# Minibinder design against a STAS domain-containing protein

The target is a STAS domain-containing protein from Hymenobacter.

Target sequence: MLPESYLLLLTPGPPKDPESALDFSLGCAYRSGKPAVWVDCELVNALSTESTRALWSYHRKLQEEHKQLVVVHASDELKQNLLHWQTGPNLCFAPTLIDAAWHSGLRLVA

Starting binder sequence: NEEEEASEGYFPVLSVDIGKDPLDIEIEAPSFSSKEQLEKALKVLLSNLEALAKAAGEKLKFSEEEIKELAEKLFEEQEANQ

All structures and effects on binding described here are computed predictions, not laboratory measurements.

## 1. Pro12→Ser

Pro12→Ser leaves predicted binding about the same and is not kept. In this binder loop, serine retains the backbone hydrogen bonding to target Thr11 but gives up proline's packing on target Gly13, Pro14 and Pro15. That packing appears dispensable here.

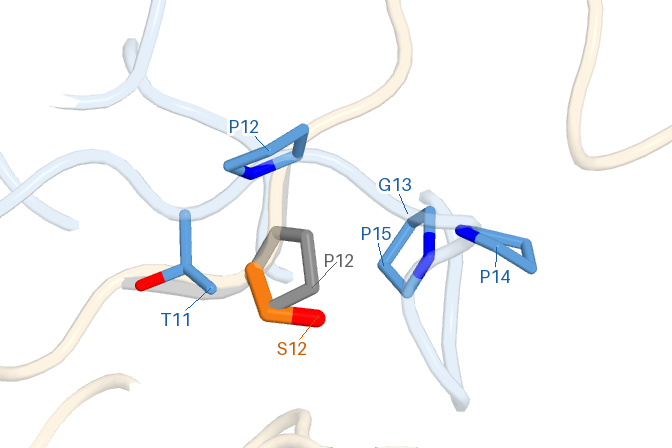
Pro12→Ser beside target Thr11 to Pro15, with the old side chain gray, the new one orange and target residues blue. Throughout, dashed lines are the polar contacts of just the one model drawn; the text goes by what most predictions agree on, which may be fewer bonds.

## 2. Val16→Trp/Ala56→Ile

With Val16→Trp/Ala56→Ile, computed binding goes down, so the starting design remains the current lead. Trp16, in the binder's first strand, keeps valine's backbone pairing and packing with target Leu7. Helical Ile56 reaches beyond target Leu2 to Leu106 and Leu108. Elsewhere, backbone hydrogen bonds to target Lys34 and Lys16 disappear. The added bulk may disturb the fit, though either edit could be responsible.

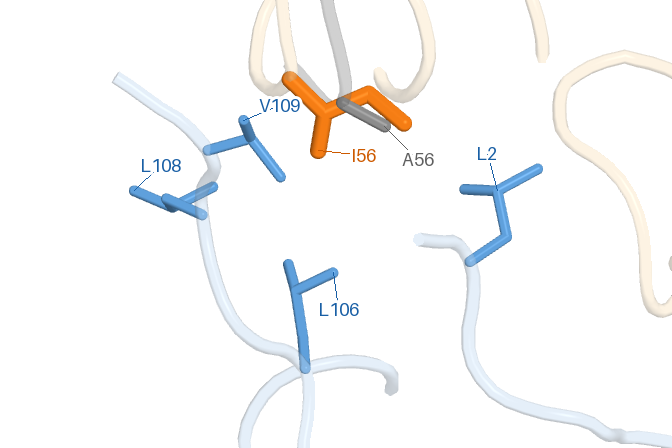
Ala56→Ile with target Leu2, Leu106, Leu108 and Val109.

## 3. Gln82→Tyr

The predicted effect of Gln82→Tyr is neutral, and the edit is dropped. The binder's last residue rests against target Lys16 either way, so the aromatic ring finds no new partner.

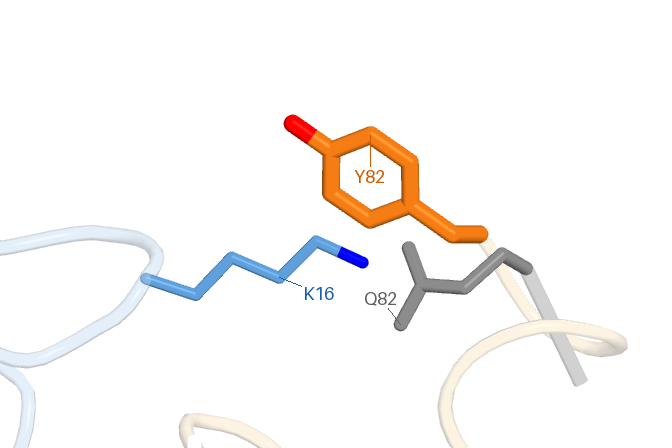
Gln82→Tyr next to target Lys16.

## 4. Leu14→Ala/Gly57→Pro

Leu14→Ala/Gly57→Pro comes out far behind in the prediction and is discarded. In the current lead, binder Leu14 pairs backbones with target Leu9 and packs on it, while loop residue Gly57 only grazes target Val109. The variant has no reliable modelled placement on the target. Alanine may weaken the strand, or rigid proline may distort the turn after the second helix; the pair cannot separate these explanations.

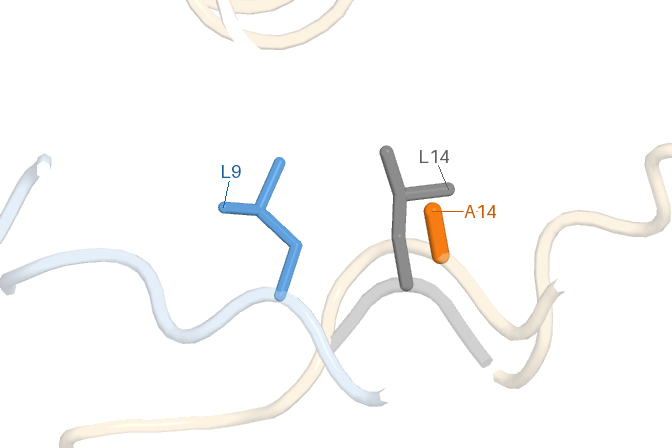
Leu14→Ala with target Leu9.

## 5. Gln37→Arg

Gln37→Arg makes no clear difference to predicted binding and is set aside. Glutamine, in the binder's second helix, hydrogen-bonds to the backbone of target Pro12, whereas arginine only brushes target Pro12 and Gly13. The bond seems to contribute little.

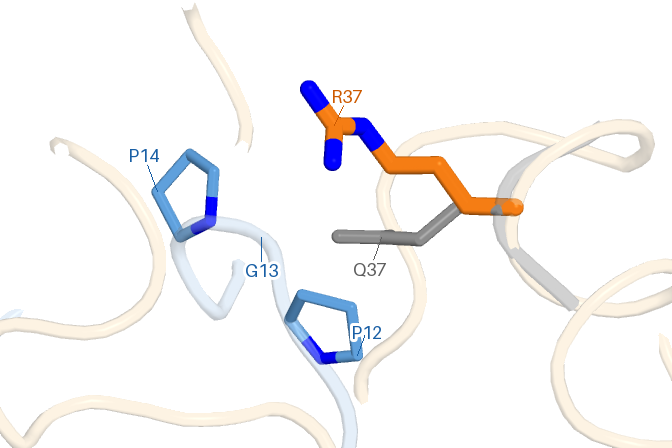
Gln37→Arg near target Pro12, Gly13 and Pro14.

## 6. Phe11→Tyr/Leu52→Phe

Computed binding holds steady with Phe11→Tyr/Leu52→Phe, and neither edit is retained. Binder Tyr11 still lies against target Val44 and Leu47 and adds a hydrogen bond to the backbone of target Ser48. Helical Phe52 keeps leucine's contacts with target Leu2, Trp38 and Ile98 and extends to Leu97 and Ala101. The extra contacts bring no net predicted benefit.

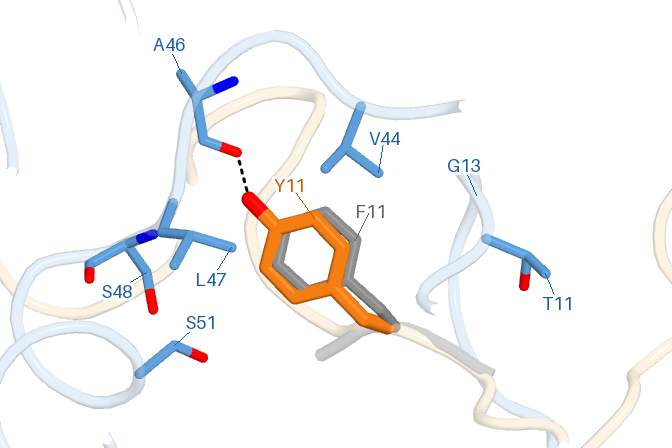
Phe11→Tyr among target residues including Val44, Leu47 and Ser48.

## 7. Asn48→Lys

Predicted binding is stronger with Asn48→Lys, and this variant becomes the current lead. Asparagine, in the binder's second helix, hydrogen-bonds to target Glu42 and touches Leu97. Lysine forms salt bridges with target Asp40 and Glu42 and packs against Leu9, Asp40 and Leu97. It probably suits the site because its charged tip complements the acidic pair while its long hydrocarbon stem covers the leucines.

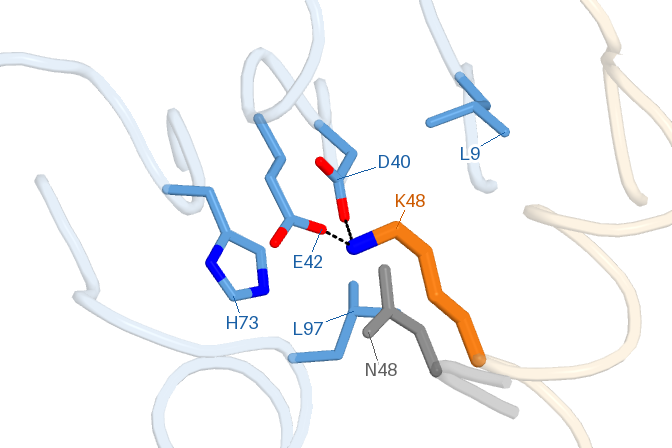
Asn48→Lys with target Leu9, Asp40, Glu42, His73 and Leu97.

## 8. Ala53→Leu

Ala53→Leu finishes level with the current lead in the prediction and is not adopted. Alanine at this helical position has no stable target contact, and leucine reaches target Leu2. More hydrophobic contact with the target's possibly mobile N-terminus seems to offer little here.

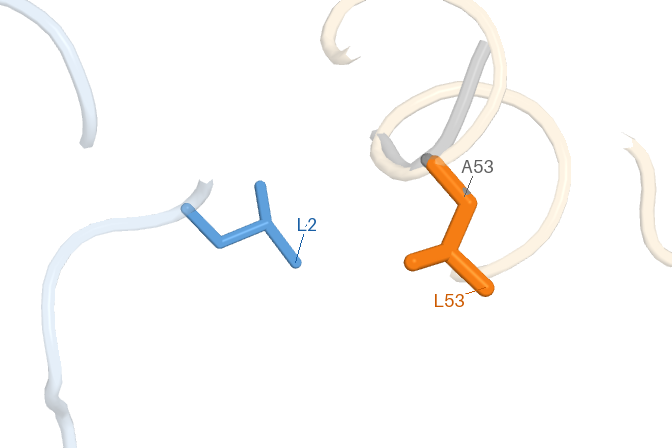
Ala53→Leu beside target Leu2.

## 9. Ala56→Ser

With Ala56→Ser, predicted binding is essentially unchanged, and the current lead stands. Binder Ala56 packs on target Met1 and Leu2 and makes a backbone hydrogen bond with Met1. Serine keeps only a glancing contact with Leu2, suggesting that these interactions carry little weight.

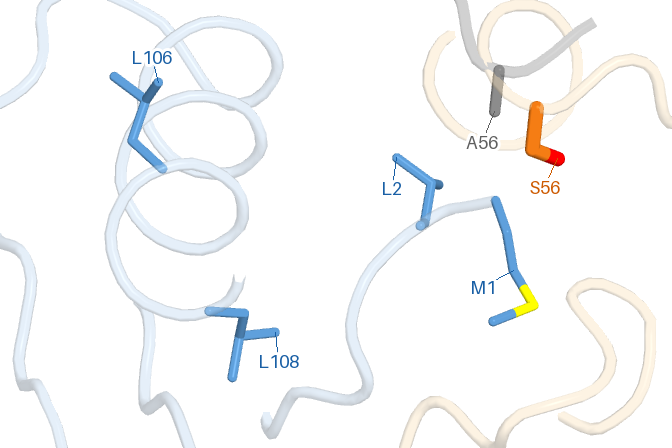
Ala56→Ser with target Met1, Leu2, Leu106 and Leu108.

## 10. Val16→Arg

Val16→Arg has a negative predicted effect and is rejected. Arginine preserves the backbone pairing with target Leu7 but loses valine's packing on it, and the binder shifts. Binder Gly9 and Tyr10 let go of target Ser48, and binder Phe11 leaves target Val44. Together with the tryptophan variant, this suggests that long or bulky side chains fit poorly at this strand position.

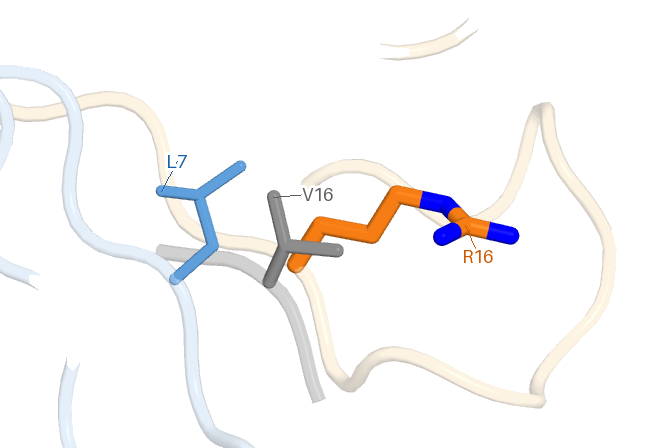
Val16→Arg beside target Leu7.

## 11. Pro30→Phe/Ala56→Ser

Pro30→Phe/Ala56→Ser comes out ahead in the prediction, and both edits enter the current lead. In the binder's second strand, Phe30 covers target Phe24 and Ser25, where proline touches only Phe24. Neighboring binder Ser31 gains hydrogen bonds to the backbone of target Lys16 and Asp17. Ser56 keeps the backbone bond to target Met1 and the packing on Leu2, but no longer packs on Met1.

Ala56→Ser alone is neutral on the same background, so Phe30 is the likelier source of the gain, although it is not tested alone. Its ring may cover the target helix better, and removing proline may relax the strand.

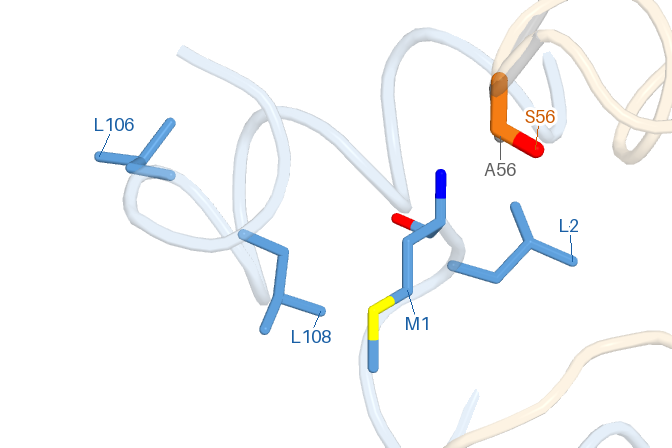
Ala56→Ser in the paired variant, with target Met1, Leu2, Leu106 and Leu108.

## 12. Tyr10→Phe/Ile18→Leu

The predicted effect of Tyr10→Phe/Ile18→Leu is negligible, so both are left out. Binder Phe10 keeps the loop's packing on target Pro18, Glu19, Ser20 and Ser48; lacking a hydroxyl, it packs on target Glu50 instead of hydrogen-bonding to it. Binder Leu18 loses contact with target Leu2 but preserves the strand's backbone bonds to target Ser5 and Lys34.

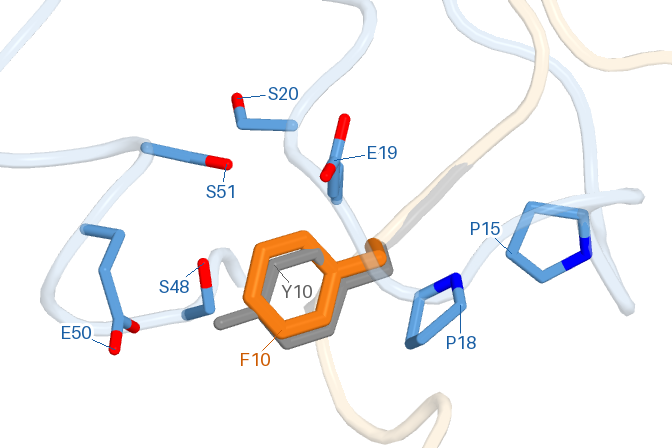
Tyr10→Phe among target residues including Pro18, Glu19, Ser20, Ser48 and Glu50.

## 13. Tyr10→Ile

Computed binding hardly moves with Tyr10→Ile, and tyrosine stays. Isoleucine touches target Pro15 and Pro18, giving up Glu19, Ser20, Ser48 and the hydrogen bond to Glu50. Despite its broad footprint, the binder's aromatic ring appears replaceable.

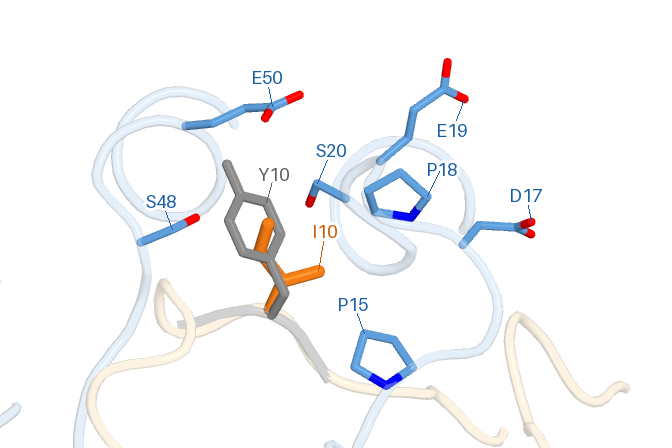
Tyr10→Ile among target residues including Pro15, Pro18 and Glu50.

## 14. Ala6→Asn

Ala6→Asn ties with the current lead in the prediction and is not carried forward. Neither side chain at this position in the binder's first helix makes lasting contact with the target, which fits the lack of change.

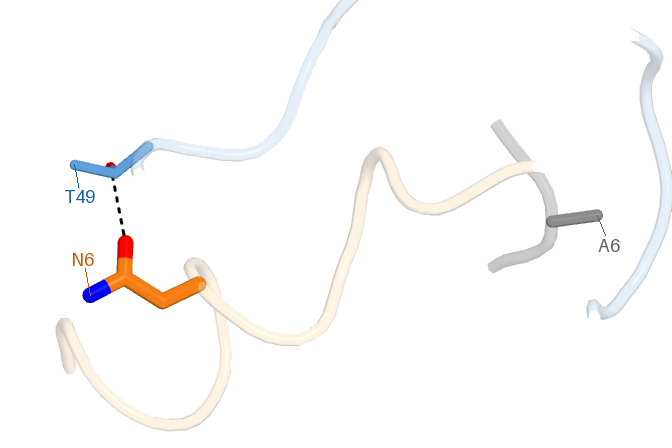
Ala6→Asn near target Thr49, with the old binder laid onto the new pose.

## 15. Leu14→Thr

Leu14→Thr leaves predicted binding where it is and is not kept. Threonine, a good strand former, maintains the backbone pairing with target Leu9, although binder Lys48 stops packing on that residue. Leucine itself is therefore not required, but this does not settle which edit undermines Leu14→Ala/Gly57→Pro.

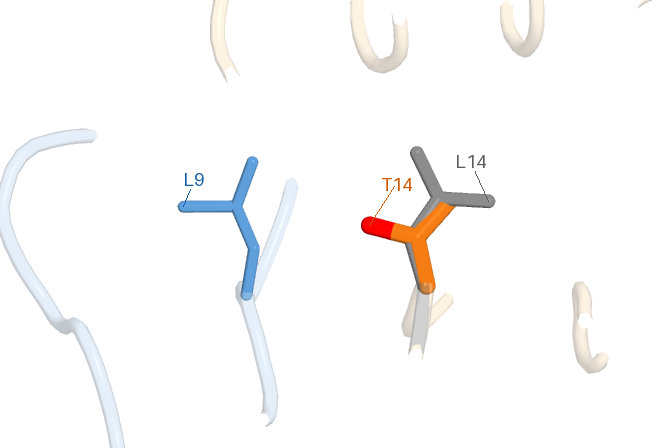
Leu14→Thr beside target Leu9.

## 16. Pro12→Leu/Val13→Phe

Predicted binding is far weaker with Pro12→Leu/Val13→Phe, and the pair is dropped. Binder Leu12 loses the hydrogen bonds to target Thr11 and the packing on Pro15, merely skimming Leu9. Binder Phe13 touches target Leu8 but loses valine's contact with Ala21, and binder Tyr10 pulls away from target Glu19, Ser20 and Ser48. Serine is tolerated at position 12 in the starting design, so crowding by one or both larger side chains is more plausible than a strict need for proline.

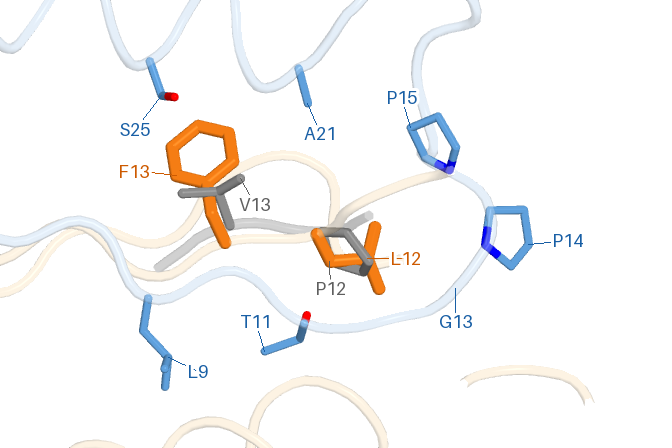
Pro12→Leu/Val13→Phe among target residues including Leu9, Thr11, Pro15 and Ala21.

## 17. Val16→Ala

The predicted effect of Val16→Ala is positive, making this variant the current lead. Alanine keeps the backbone pairing with target Leu7 and gives up the side-chain packing. Binder Lys20 gains packing on target Met1 and a backbone hydrogen bond with target Leu2. Binder Ile25 also reaches Leu2, while binder Leu52 loses target Leu2 and Ile98. A smaller side chain may let the strand and the target's N-terminus settle together, consistent with the setbacks in the tryptophan and arginine variants.

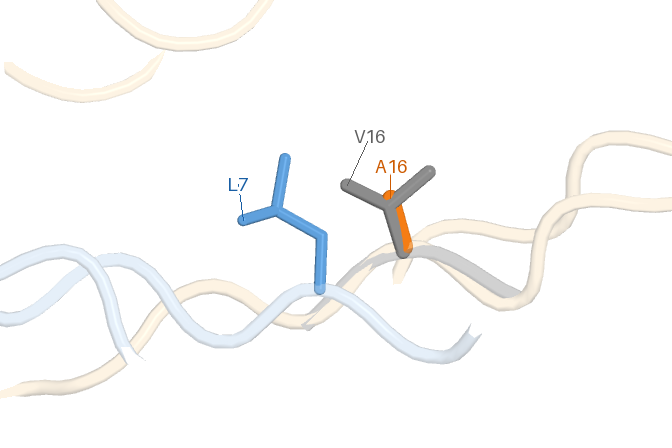
Val16→Ala beside target Leu7.

## 18. Gln37→Ile

Gln37→Ile produces no clear change in computed binding and is not adopted. Glutamine's hydrogen bond, now to the backbone of target Pro14, gives way to faint contact with target Thr11 and Pro12. Binder Ser33 also loses its bonds to target Pro14 and Pro15. As with arginine, glutamine's bond to this target loop seems optional.

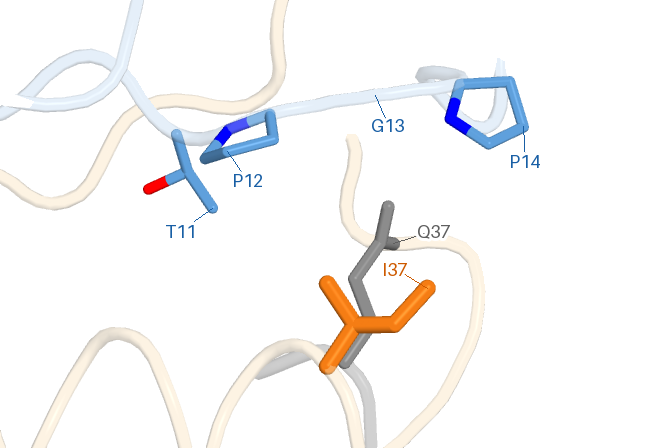
Gln37→Ile near target Thr11 to Pro14.

## Final design

The best design overall is variant 17, carrying Val16→Ala/Pro30→Phe/Asn48→Lys/Ala56→Ser. It comes out far ahead of the starting design in the prediction, with a confidently modelled interface.

Final binder sequence: NEEEEASEGYFPVLSADIGKDPLDIEIEAFSFSSKEQLEKALKVLLSKLEALAKASGEKLKFSEEEIKELAEKLFEEQEANQ

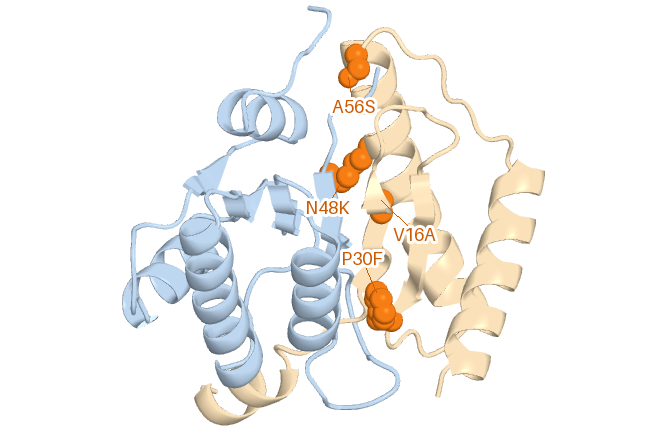
The final complex, with the target pale blue, the binder pale orange and side chains that differ from the start as orange spheres.

## What this target wants from a binder

The predictions favor a binder that lies along the target's first strand, with binder positions 12, 14, 16 and 18 pairing backbones with target Thr11, Leu9, Leu7 and Ser5. Position 16 does best with a small side chain, alanine. Position 14 accepts leucine or threonine, and Val13 sits against target Leu8 and Ala21.

Beside this strand, the predictions favor a long, positively charged side chain at binder position 48, where lysine reaches target Asp40 and Glu42. Phenylalanine at binder position 30, against target Phe24 and Ser25, is probably helpful too. Binder Phe11 on target Val44 and Leu47, and Leu52 on target Trp38, add hydrophobic contact. Salt bridges from binder Asp17 and Glu79 to target Lys34 and Lys16 are present in the starting and final models but are untested.

The edits tried at binder positions 6, 10, 37, 53 and 82 change little, and position 56 accepts alanine or serine. The predictions argue against long or bulky residues at position 16, against enlarging positions 12 and 13 together, and against combining Ala14 with Pro57. Extra contacts alone do not reliably strengthen predicted binding.